Editing an antibody against a bacterial DNA ligase

A methionine on one of the target's helices, close to an aspartate and a glutamate, marked the site where the antibody's heavy and light chains converged. The target was a bacterial DNA ligase, possibly just one domain of it.

Target: MNINDLGKELRRMYDDGKVRKEQVAMIHLFAIKYADEIIMQDEKQNRVFEQILRYAELNNSYKTELSKGLKLASYVEIKKDI

Starting antibody Fv: VH: EVQLVESGGGLVKPGGSLKLSCTASGFTFSEESFSWVRQTPEKRLEWVAFILAENDNKYYPDTVKGRFTISRDNAENTLYLQMSSLKSEDTAIYYCARGKIFRRAYWGLGTTLTVSS VL: DIQMTQSPSSLSASLGGRVTITCKASQDIDGLLAWYQHKPGKGPRLLIHYAFLLEPGIPSRFSGSGSGRDYSFSISNLEPEDVATYYCLQLGQRMSFGAGTKLELK

This is the structural model for those sequences.
């Protein structure tokens, strides 16, 4: 997936979480699910996060939550398809 | 028991082509991501291909992009590396590995490619 | 691309001793670093991920630490089975390995 595709997917997961008030949790799950694709982008990690959020039309302050989610990928695996 | 067995290595002249195979058992093949990683004669490790689970997105370093293609056959539980336009710098032991790039815990024993005149 | 400088290139140590290997990244990699062991005739073995998290089944005499650009890997109470080459791997941007450290026993 390119960065535009990742941004669209983050938007989808974020919006899916709204009905359960889980928007930030879905940002974390996005970063866990797509950790390998995020790392494999040919760009600095901070720049990748900024571009993902721009395409997702989400506040740049969520960059911190993407970074936390990426680190969580070292601790957890996603059990359920999302 | 998880097993990964590489095959198809050999001696090839510069400019030649070769296809490596990695046959897998002991897990659900279609649910896993895979890598090809090589060890050069200088004992350096280099990743050369990565394929994601389910969506089959593929990644390559610039050194092999356009010359190497990773693929899988889920029906045969087999990972492939198609190599073309081979150079002497491609001489290495090639390993297949299972897992996300964070936790590639299962590796084969390798197959040797020699590119020489 | 992120370059990894691994030191030393080789070292020799006594059984029961302690060794430390370092890797320095050309950029901040925010702890996204792994350590691998490699023995001839075998595939690489993942020892540590996320700079300090031991893989299941890896003895606690292996440890990792560091942050930013600077990372360390240590083996305490060296055993004969620890004779190997050790590599760091950065995951901050794509993948690149350190040049490796060959560990031998005196």
């Amino acid at each position: 997936m390119n960065i535009n595709d990742l941004g669209k997917e983050l938007r989808r997961m974020y919006d899916d979480g709204k009905v359960r008030k889980e928007q930030v949790a879905m940002i974390h799950l996005f970063a866990i699910k797509y950790a390998d694709e995020i790392i494999m982008q040919d760009e600095k990690q901070n720049r990748v996060f900024e571009q993902i959020l721009r395409y997702a039309e989400l506040n740049n302050s969520y960059k911190t939550e993407l970074s936390k989610g990426l680190k969580l990928a070292s601790y957890v695996e996603i059990k359920k398809d999302i | 028991e998880v097993q990964l067995v590489e095959s198809g290595g050999g001696l090839v002249k510069p400019g030649g082509s070769l296809k490596l195979s990695c046959t897998a058992s002991g897990f659900t093949f279609s649910e896993e991501s895979f890598s090809w990683v090589r060890q050069t004669p200088e004992k350096r490790l280099e990743w050369v291909a990565f394929i994601l689970a389910e969506n089959d997105n593929k990644y390559y370093p610039d050194t092999v992009k356009g010359r190497f293609t990773i693929s899988r056959d889920n029906a045969e539980n087999t990972l492939y590396l198609q190599m073309s336009s081979l150079k002497s710098e491609d001489t290495a032991i090639y390993y297949c590995a299972r897992g996300k790039i964070f936790r590639r815990a299962y590796w084969g024993l390798g197959t040797t490619l020699t590119v020489s005149s | 691309d992120i370059q990894m400088t691994q030191s030393p290139s080789s070292l020799s140590a006594s059984l029961g001793g302690r060794v430390t290997i370092t890797c320095k990244a050309s950029q901040d990699i925010d702890g996204l670093l792994a350590w691998y062991q490699h023995k001839p005739g075998k595939g690489p073995r993942l020892l540590i991920h996320y700079a300090f998290l031991l893989e299941p089944g890896i003895p606690s005499r292996f440890s990792g630490s560091g942050s930013g650009r600077d990372y360390s890997f240590s083996i305490s109470n060296l055993e004969p089975e620890d004779v190997a080459t050790y590599y760091c791997l950065q995951l901050g941007q794509r993948m690149s390995f350190g040049a490796g450290t060959k560990l031998e026993l005196k």

All structures and binding changes described here were computed, and none was observed in an experiment. Numbering runs sequentially along each chain. Antibody residues are labelled heavy or light, and all others belong to the target. Each candidate was built on the incumbent, the best design so far, and compared with it.

1. Light R94P edited a CDR-L3 arginine that lay against Met40 and Asp42 and shared a backbone hydrogen bond with Ile39. The candidate came out far behind in the prediction. Proline held no steady target contact, and the salt bridge from light Asp30 to Lys71 also disappeared. With no backbone NH and a rigid ring, proline probably disrupted the loop's fit.

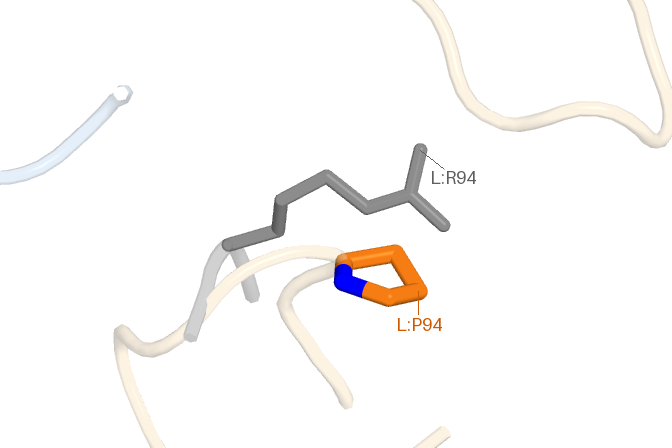
Light R94P, with the old binder laid onto the new pose, the old side chain gray, the new one orange and no target residue (blue in other close-ups) near enough to draw. Here and below, any dashes link polar atoms that lie close in one sampled model; the text follows the consensus of the predictions, so the two can differ.

2. Heavy K100E reversed the charge of a CDR-H3 lysine that only grazed Asp36. It was predicted to destabilize the complex. Glutamate brushed Asp36 and Ala73, and its negative charge was probably unwelcome near the target's aspartate.

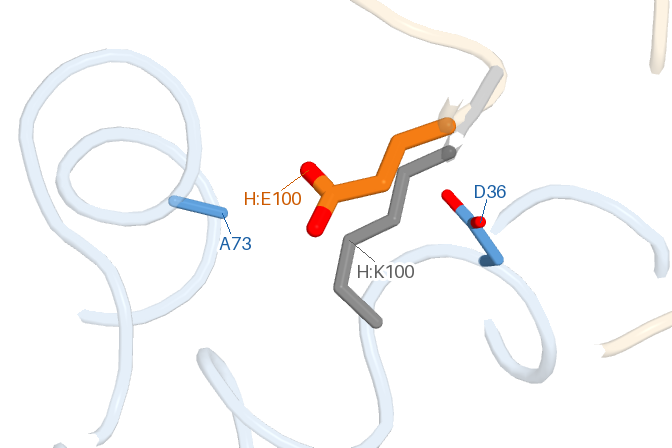
Heavy K100E with target Asp36 and Ala73.

3. Light H49T replaced a framework histidine at the edge of contact with Ser74. This candidate came out behind in the prediction. Threonine made no lasting contact, and light Arg94 lost its backbone bond to Ile39 and its packing on Met40. The histidine may have helped seat the light chain as a whole.

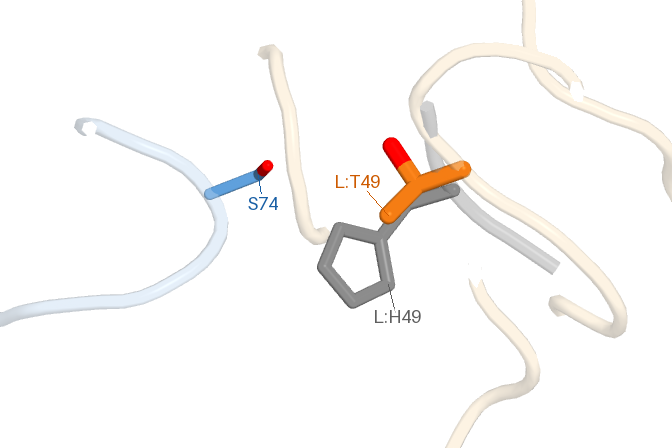
Light H49T with target Ser74.

4. Heavy Y59R changed a CDR-H2 tyrosine that rested on Met40 and hydrogen-bonded to Glu37 and the Met1 backbone. The prediction put it behind the incumbent. Arginine kept the Met40 contact but neither bond, and the light chain gained contacts with Lys44 and Gln45 while losing its Lys71 salt bridge. Tyrosine's precisely placed hydroxyl seemed more useful here than a positive charge.

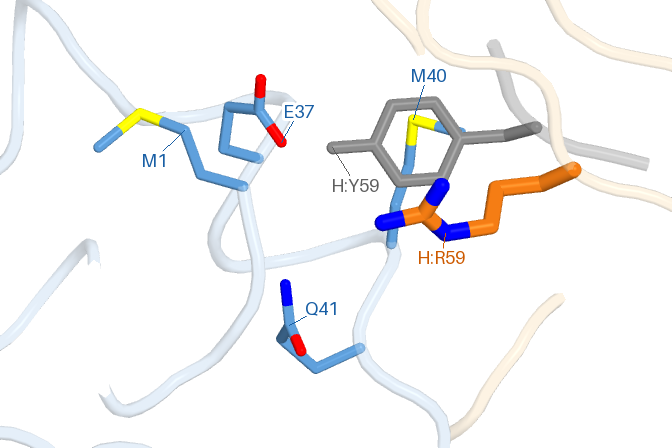
Heavy Y59R with target Met1, Glu37, Met40 and Gln41.

5. Heavy L52K put lysine in place of a CDR-H2 leucine that leaned on Glu37. The two designs came out about level in the prediction, and the incumbent stayed. Lysine formed salt bridges with Asp36 and Glu37, but heavy Asn57 and heavy Tyr59 lost their hydrogen bonds to Glu37. The gains and losses may have cancelled.

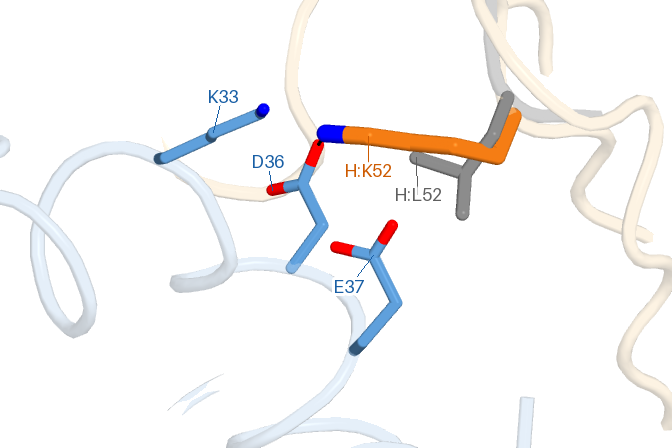
Heavy L52K with target Lys33, Asp36 and Glu37.

6. Light Q93R altered a CDR-L3 glutamine lying against Glu43. The complex was predicted to be destabilized. Arginine spread along Gln41, Asp42 and Glu43 and formed a salt bridge with Asp42, but light Arg94 lost its backbone bond to Ile39 and light Tyr50 left Tyr75. An exposed ion pair probably could not repay that disturbance.

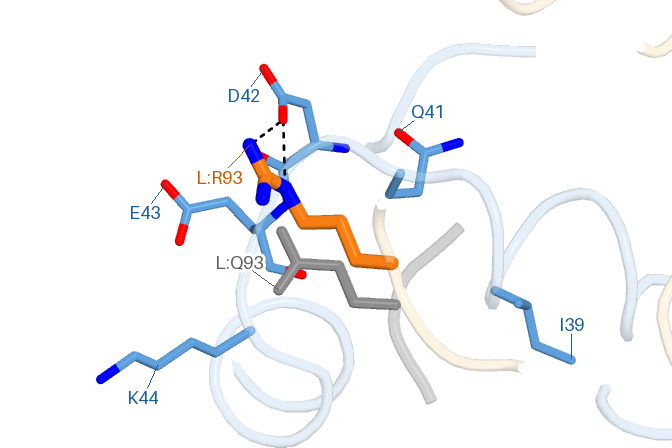
Light Q93R with target Ile39, Gln41, Asp42, Glu43 and Lys44.

7. Heavy N57I swapped a CDR-H2 asparagine, hydrogen-bonded to Glu37, for isoleucine. Predicted stability hardly moved, and the edit was not kept. Isoleucine settled against Met1, while heavy Asn55 and heavy Tyr59 also let go of Glu37. New nonpolar contact may have offset the missing bonds.

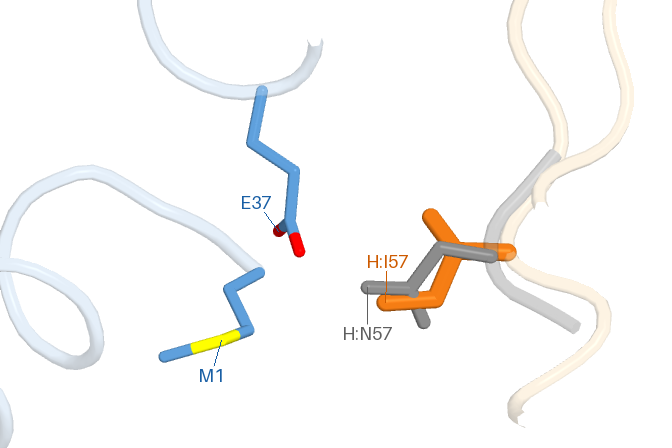
Heavy N57I with target Met1 and Glu37.

8. Heavy F102Y added a hydroxyl to a CDR-H3 ring nestled against Ala35, Ile39 and Ala73. The prediction showed a near tie, leaving the incumbent in place. Tyrosine stayed on Ala73 and hydrogen-bonded to its backbone but gave up Ala35 and Ile39, apparently an even trade of packing for a polar bond.

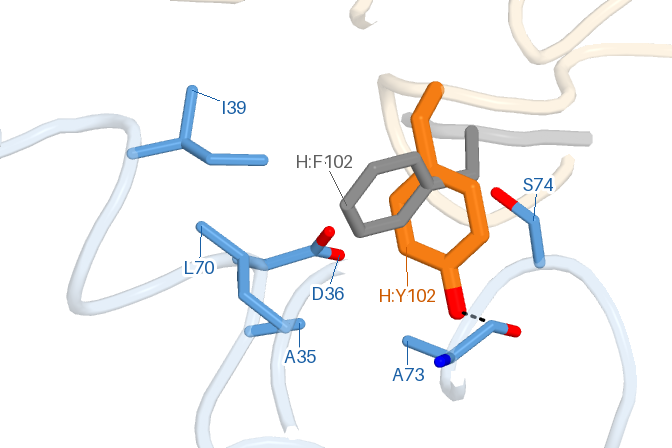
Heavy F102Y with target Ala35, Asp36, Ile39, Leu70, Ala73 and Ser74.

9. Light G92F placed a ring on a CDR-L3 glycine that scarcely reached Gln45. The candidate came out ahead in the prediction and became the incumbent. Phenylalanine packed against Gln45 and hydrogen-bonded to it through its own backbone. Light Leu32 now met Leu70, and light Asp30 gained a hydrogen bond to Ser67. The ring probably filled unused space, and replacing flexible glycine may have steadied the loop.

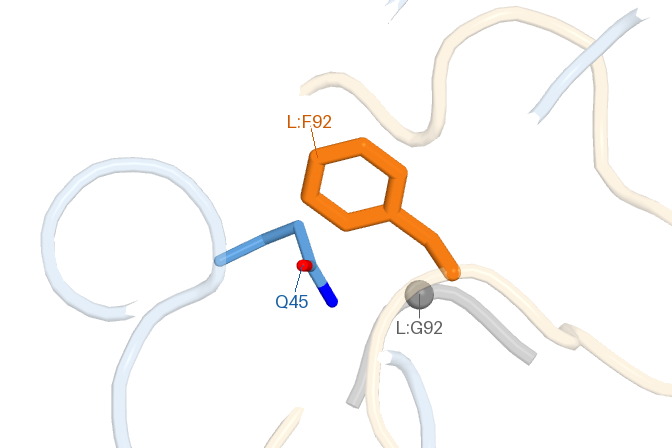
Light G92F with target Gln45.

10. Light L91A shortened a CDR-L3 leucine in faint contact with Ile39. Predicted stability was essentially unchanged, so leucine stayed. Alanine was just as marginal a contact, although heavy Phe102 drew away from Ala35. This side chain seemed to contribute little to the interface.

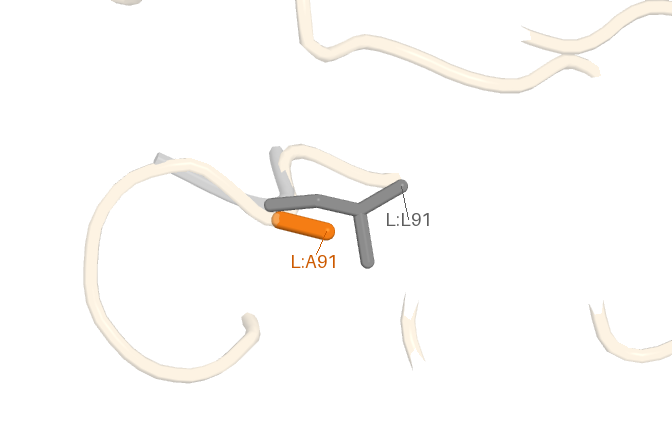
Light L91A, with no target residue near enough to draw.

11. Heavy I101F enlarged a CDR-H3 isoleucine that touched Asp36 and Met40 and hydrogen-bonded to Asp36 through its backbone. It drew level with the incumbent in the prediction and was set aside. Phenylalanine exchanged those contacts for packing on Ile39, which may have been just enough to compensate.

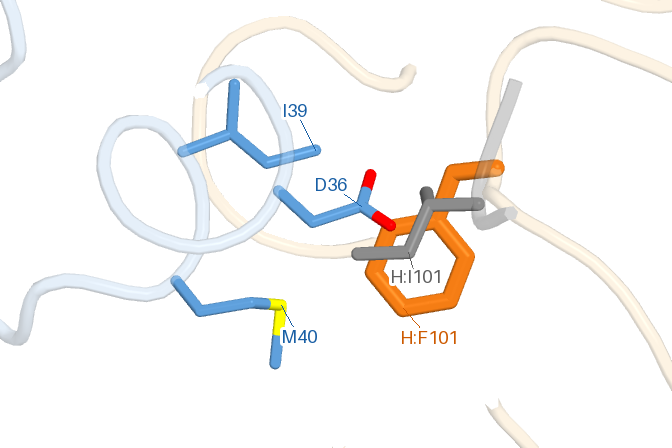
Heavy I101F with target Asp36, Ile39 and Met40.

12. Light L53I moved the branch point of a CDR-L2 leucine resting on Tyr75. The edit was predicted to destabilize the complex. Isoleucine still rested on Tyr75, and the contacts offered no explanation for the difference.

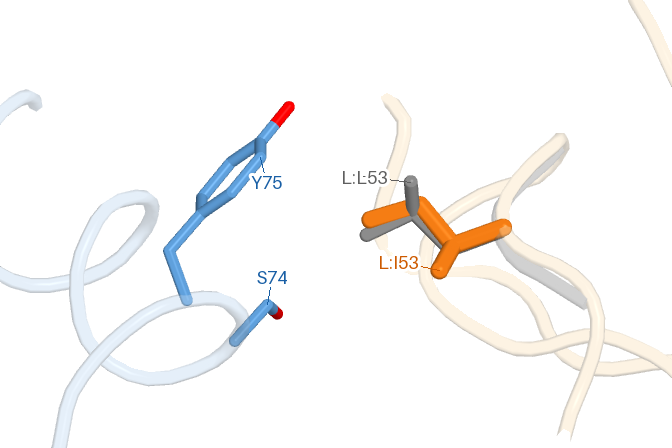
Light L53I with target Ser74 and Tyr75.

13. Light L53Y replaced that same leucine on Tyr75 with an aromatic residue. Here the prediction placed the candidate far behind. The new tyrosine packed on Tyr75 and hydrogen-bonded to it, while Ser74 lost light Tyr50 and gained heavy Phe102. Together with the isoleucine result, this suggested a spot sensitive to shape, where an extra hydrogen bond could not make up for losing leucine's fit.

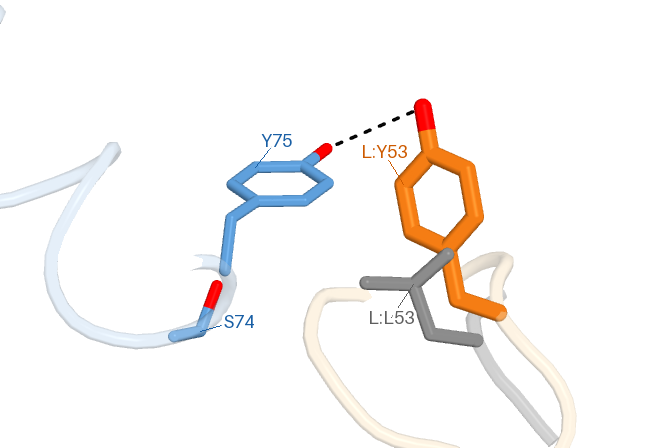
Light L53Y with target Ser74 and Tyr75.

14. Heavy E31D shortened a CDR-H1 glutamate that formed a salt bridge with Lys80. The candidate came out roughly even in the prediction and was not adopted. Aspartate kept the bridge, probably because a flexible lysine on a loop could reach either acid.

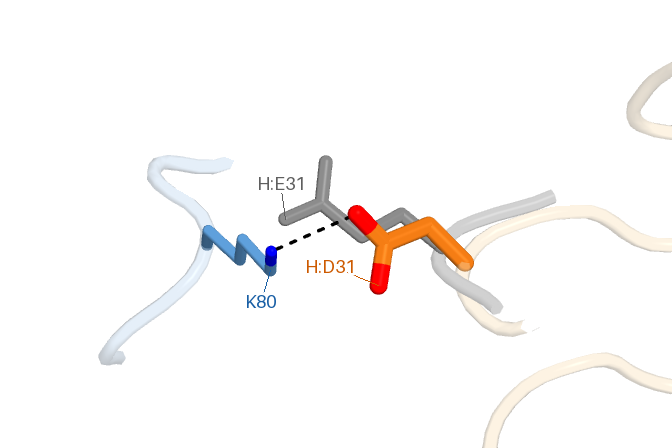
Heavy E31D with target Lys80.

15. Heavy I101N put a polar amide in place of the isoleucine that touched Met40 and Asp36 and made a backbone bond to the latter. It was predicted to stabilize the complex and became the incumbent. Asparagine kept that bond and packed on Ala73 instead. Light His49 closed in on Ser74, and heavy Lys100 moved off Asp36. A compact polar group may have suited the charged surroundings better than isoleucine or phenylalanine.

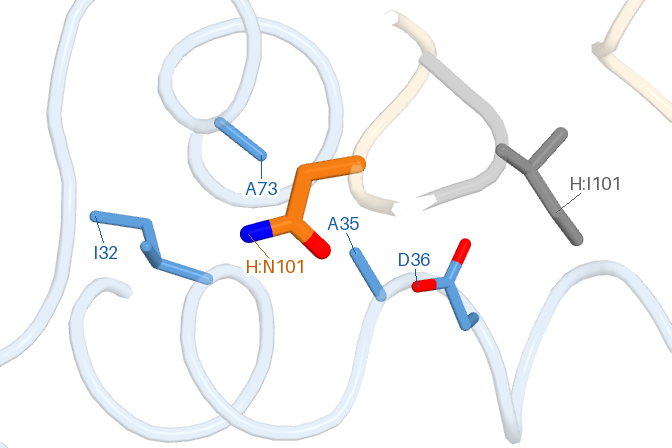
Heavy I101N, with the old binder laid onto the new pose, beside target Ile32, Ala35, Asp36 and Ala73.

16. Light D30Y replaced a CDR-L1 aspartate that hydrogen-bonded to Ser67 and lay against Lys71 in a salt bridge. A large destabilization of the complex was predicted. Tyrosine kept only the packing on Lys71. Light Leu32 also lost Leu70, light His49 lost a bond to the Ser74 backbone, and heavy Glu31 parted from Lys80. The small acid had probably anchored this side of the interface.

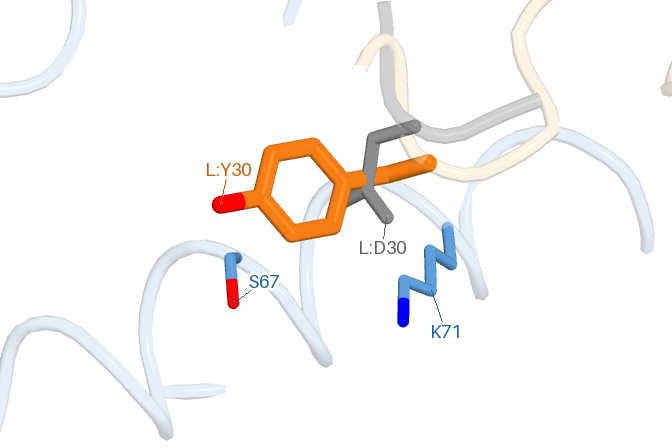
Light D30Y with target Ser67 and Lys71.

17. Light Q93F changed the glutamine that by now only skimmed Ile39, Glu43, Lys44 and Gln45. In the prediction it fell behind the incumbent. Phenylalanine found no firm contact, while light Asp30 lost Ser67 and light Leu32 lost Leu70. Like arginine earlier, it was larger than glutamine and may have unsettled its neighbours.

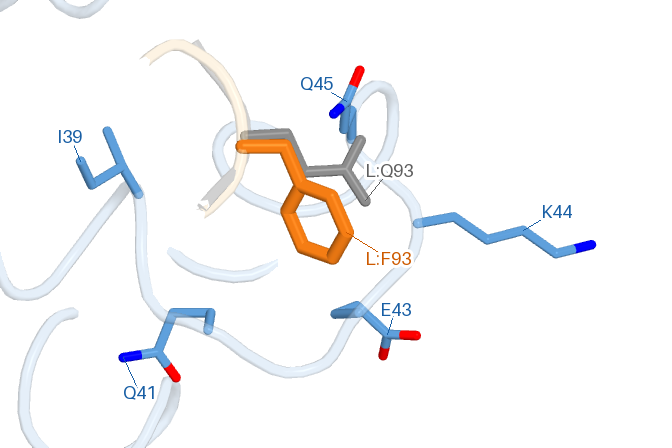
Light Q93F with target Ile39, Gln41, Glu43, Lys44 and Gln45.

18. Heavy L52R substituted arginine for the leucine against Glu37. This candidate came out ahead in the prediction and took over as incumbent. Arginine formed a salt bridge with Glu37, packed on it and on Tyr34, and hydrogen-bonded to the Lys33 backbone. Heavy Asn57 and heavy Tyr59 kept their bonds to Glu37 and also packed against it. Arginine's broad guanidinium group apparently joined the network that lysine had disrupted, although lysine had been tried on an earlier incumbent.

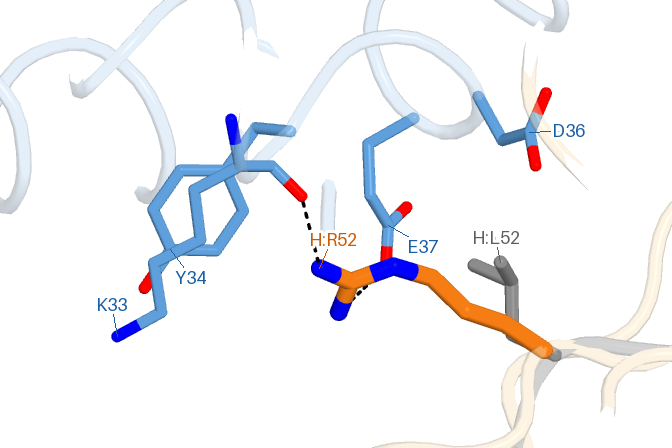
Heavy L52R with target Lys33, Tyr34, Asp36 and Glu37.

The best design carried heavy L52R + I101N and light G92F. It came out far ahead of the starting antibody in the prediction, with a confidently modelled interface.

Final antibody Fv: VH: EVQLVESGGGLVKPGGSLKLSCTASGFTFSEESFSWVRQTPEKRLEWVAFIRAENDNKYYPDTVKGRFTISRDNAENTLYLQMSSLKSEDTAIYYCARGKNFRRAYWGLGTTLTVSS VL: DIQMTQSPSSLSASLGGRVTITCKASQDIDGLLAWYQHKPGKGPRLLIHYAFLLEPGIPSRFSGSGSGRDYSFSISNLEPEDVATYYCLQLFQRMSFGAGTKLELK

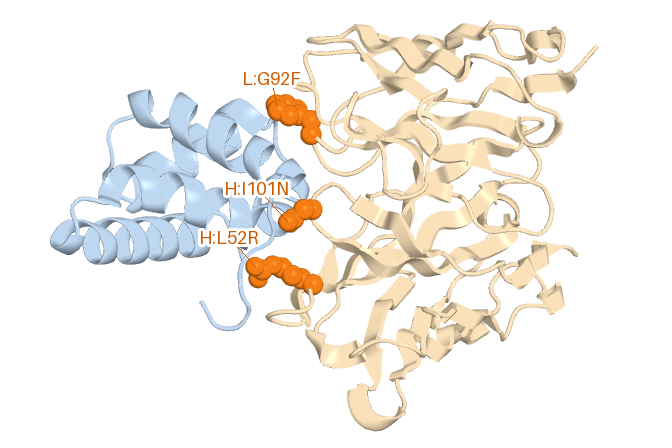
The whole final complex, with the target pale blue, the binder pale orange and the side chains that differ from the start as orange spheres.

What the predictions favored for this target was nonpolar cover over Met40, with polar partners for the acids beside it. Heavy Trp47, Phe50 and Tyr59 and light Arg94 and Met95 surrounded the methionine. Glu37 was best served by arginine at heavy 52 and tyrosine at heavy 59, supported by heavy Asn55 and Asn57. Asp36 paired with heavy Arg104 and with the backbone of heavy 101, where a small polar side chain was preferred. An aromatic ring at heavy 102 covered Ala73.

On the light chain, the predictions favored phenylalanine at 92 against Gln45, a backbone at 94 able to bond with Ile39, aspartate at 30 for Ser67 and Lys71, histidine at 49 beside Ser74, and leucine at 53 on Tyr75. They argued against proline at light 94, tyrosine at light 30, a different shape at light 53, larger residues at light 93 and an acid at heavy 100. A new salt bridge or hydrogen bond brought no predicted gain when it displaced contacts already in place.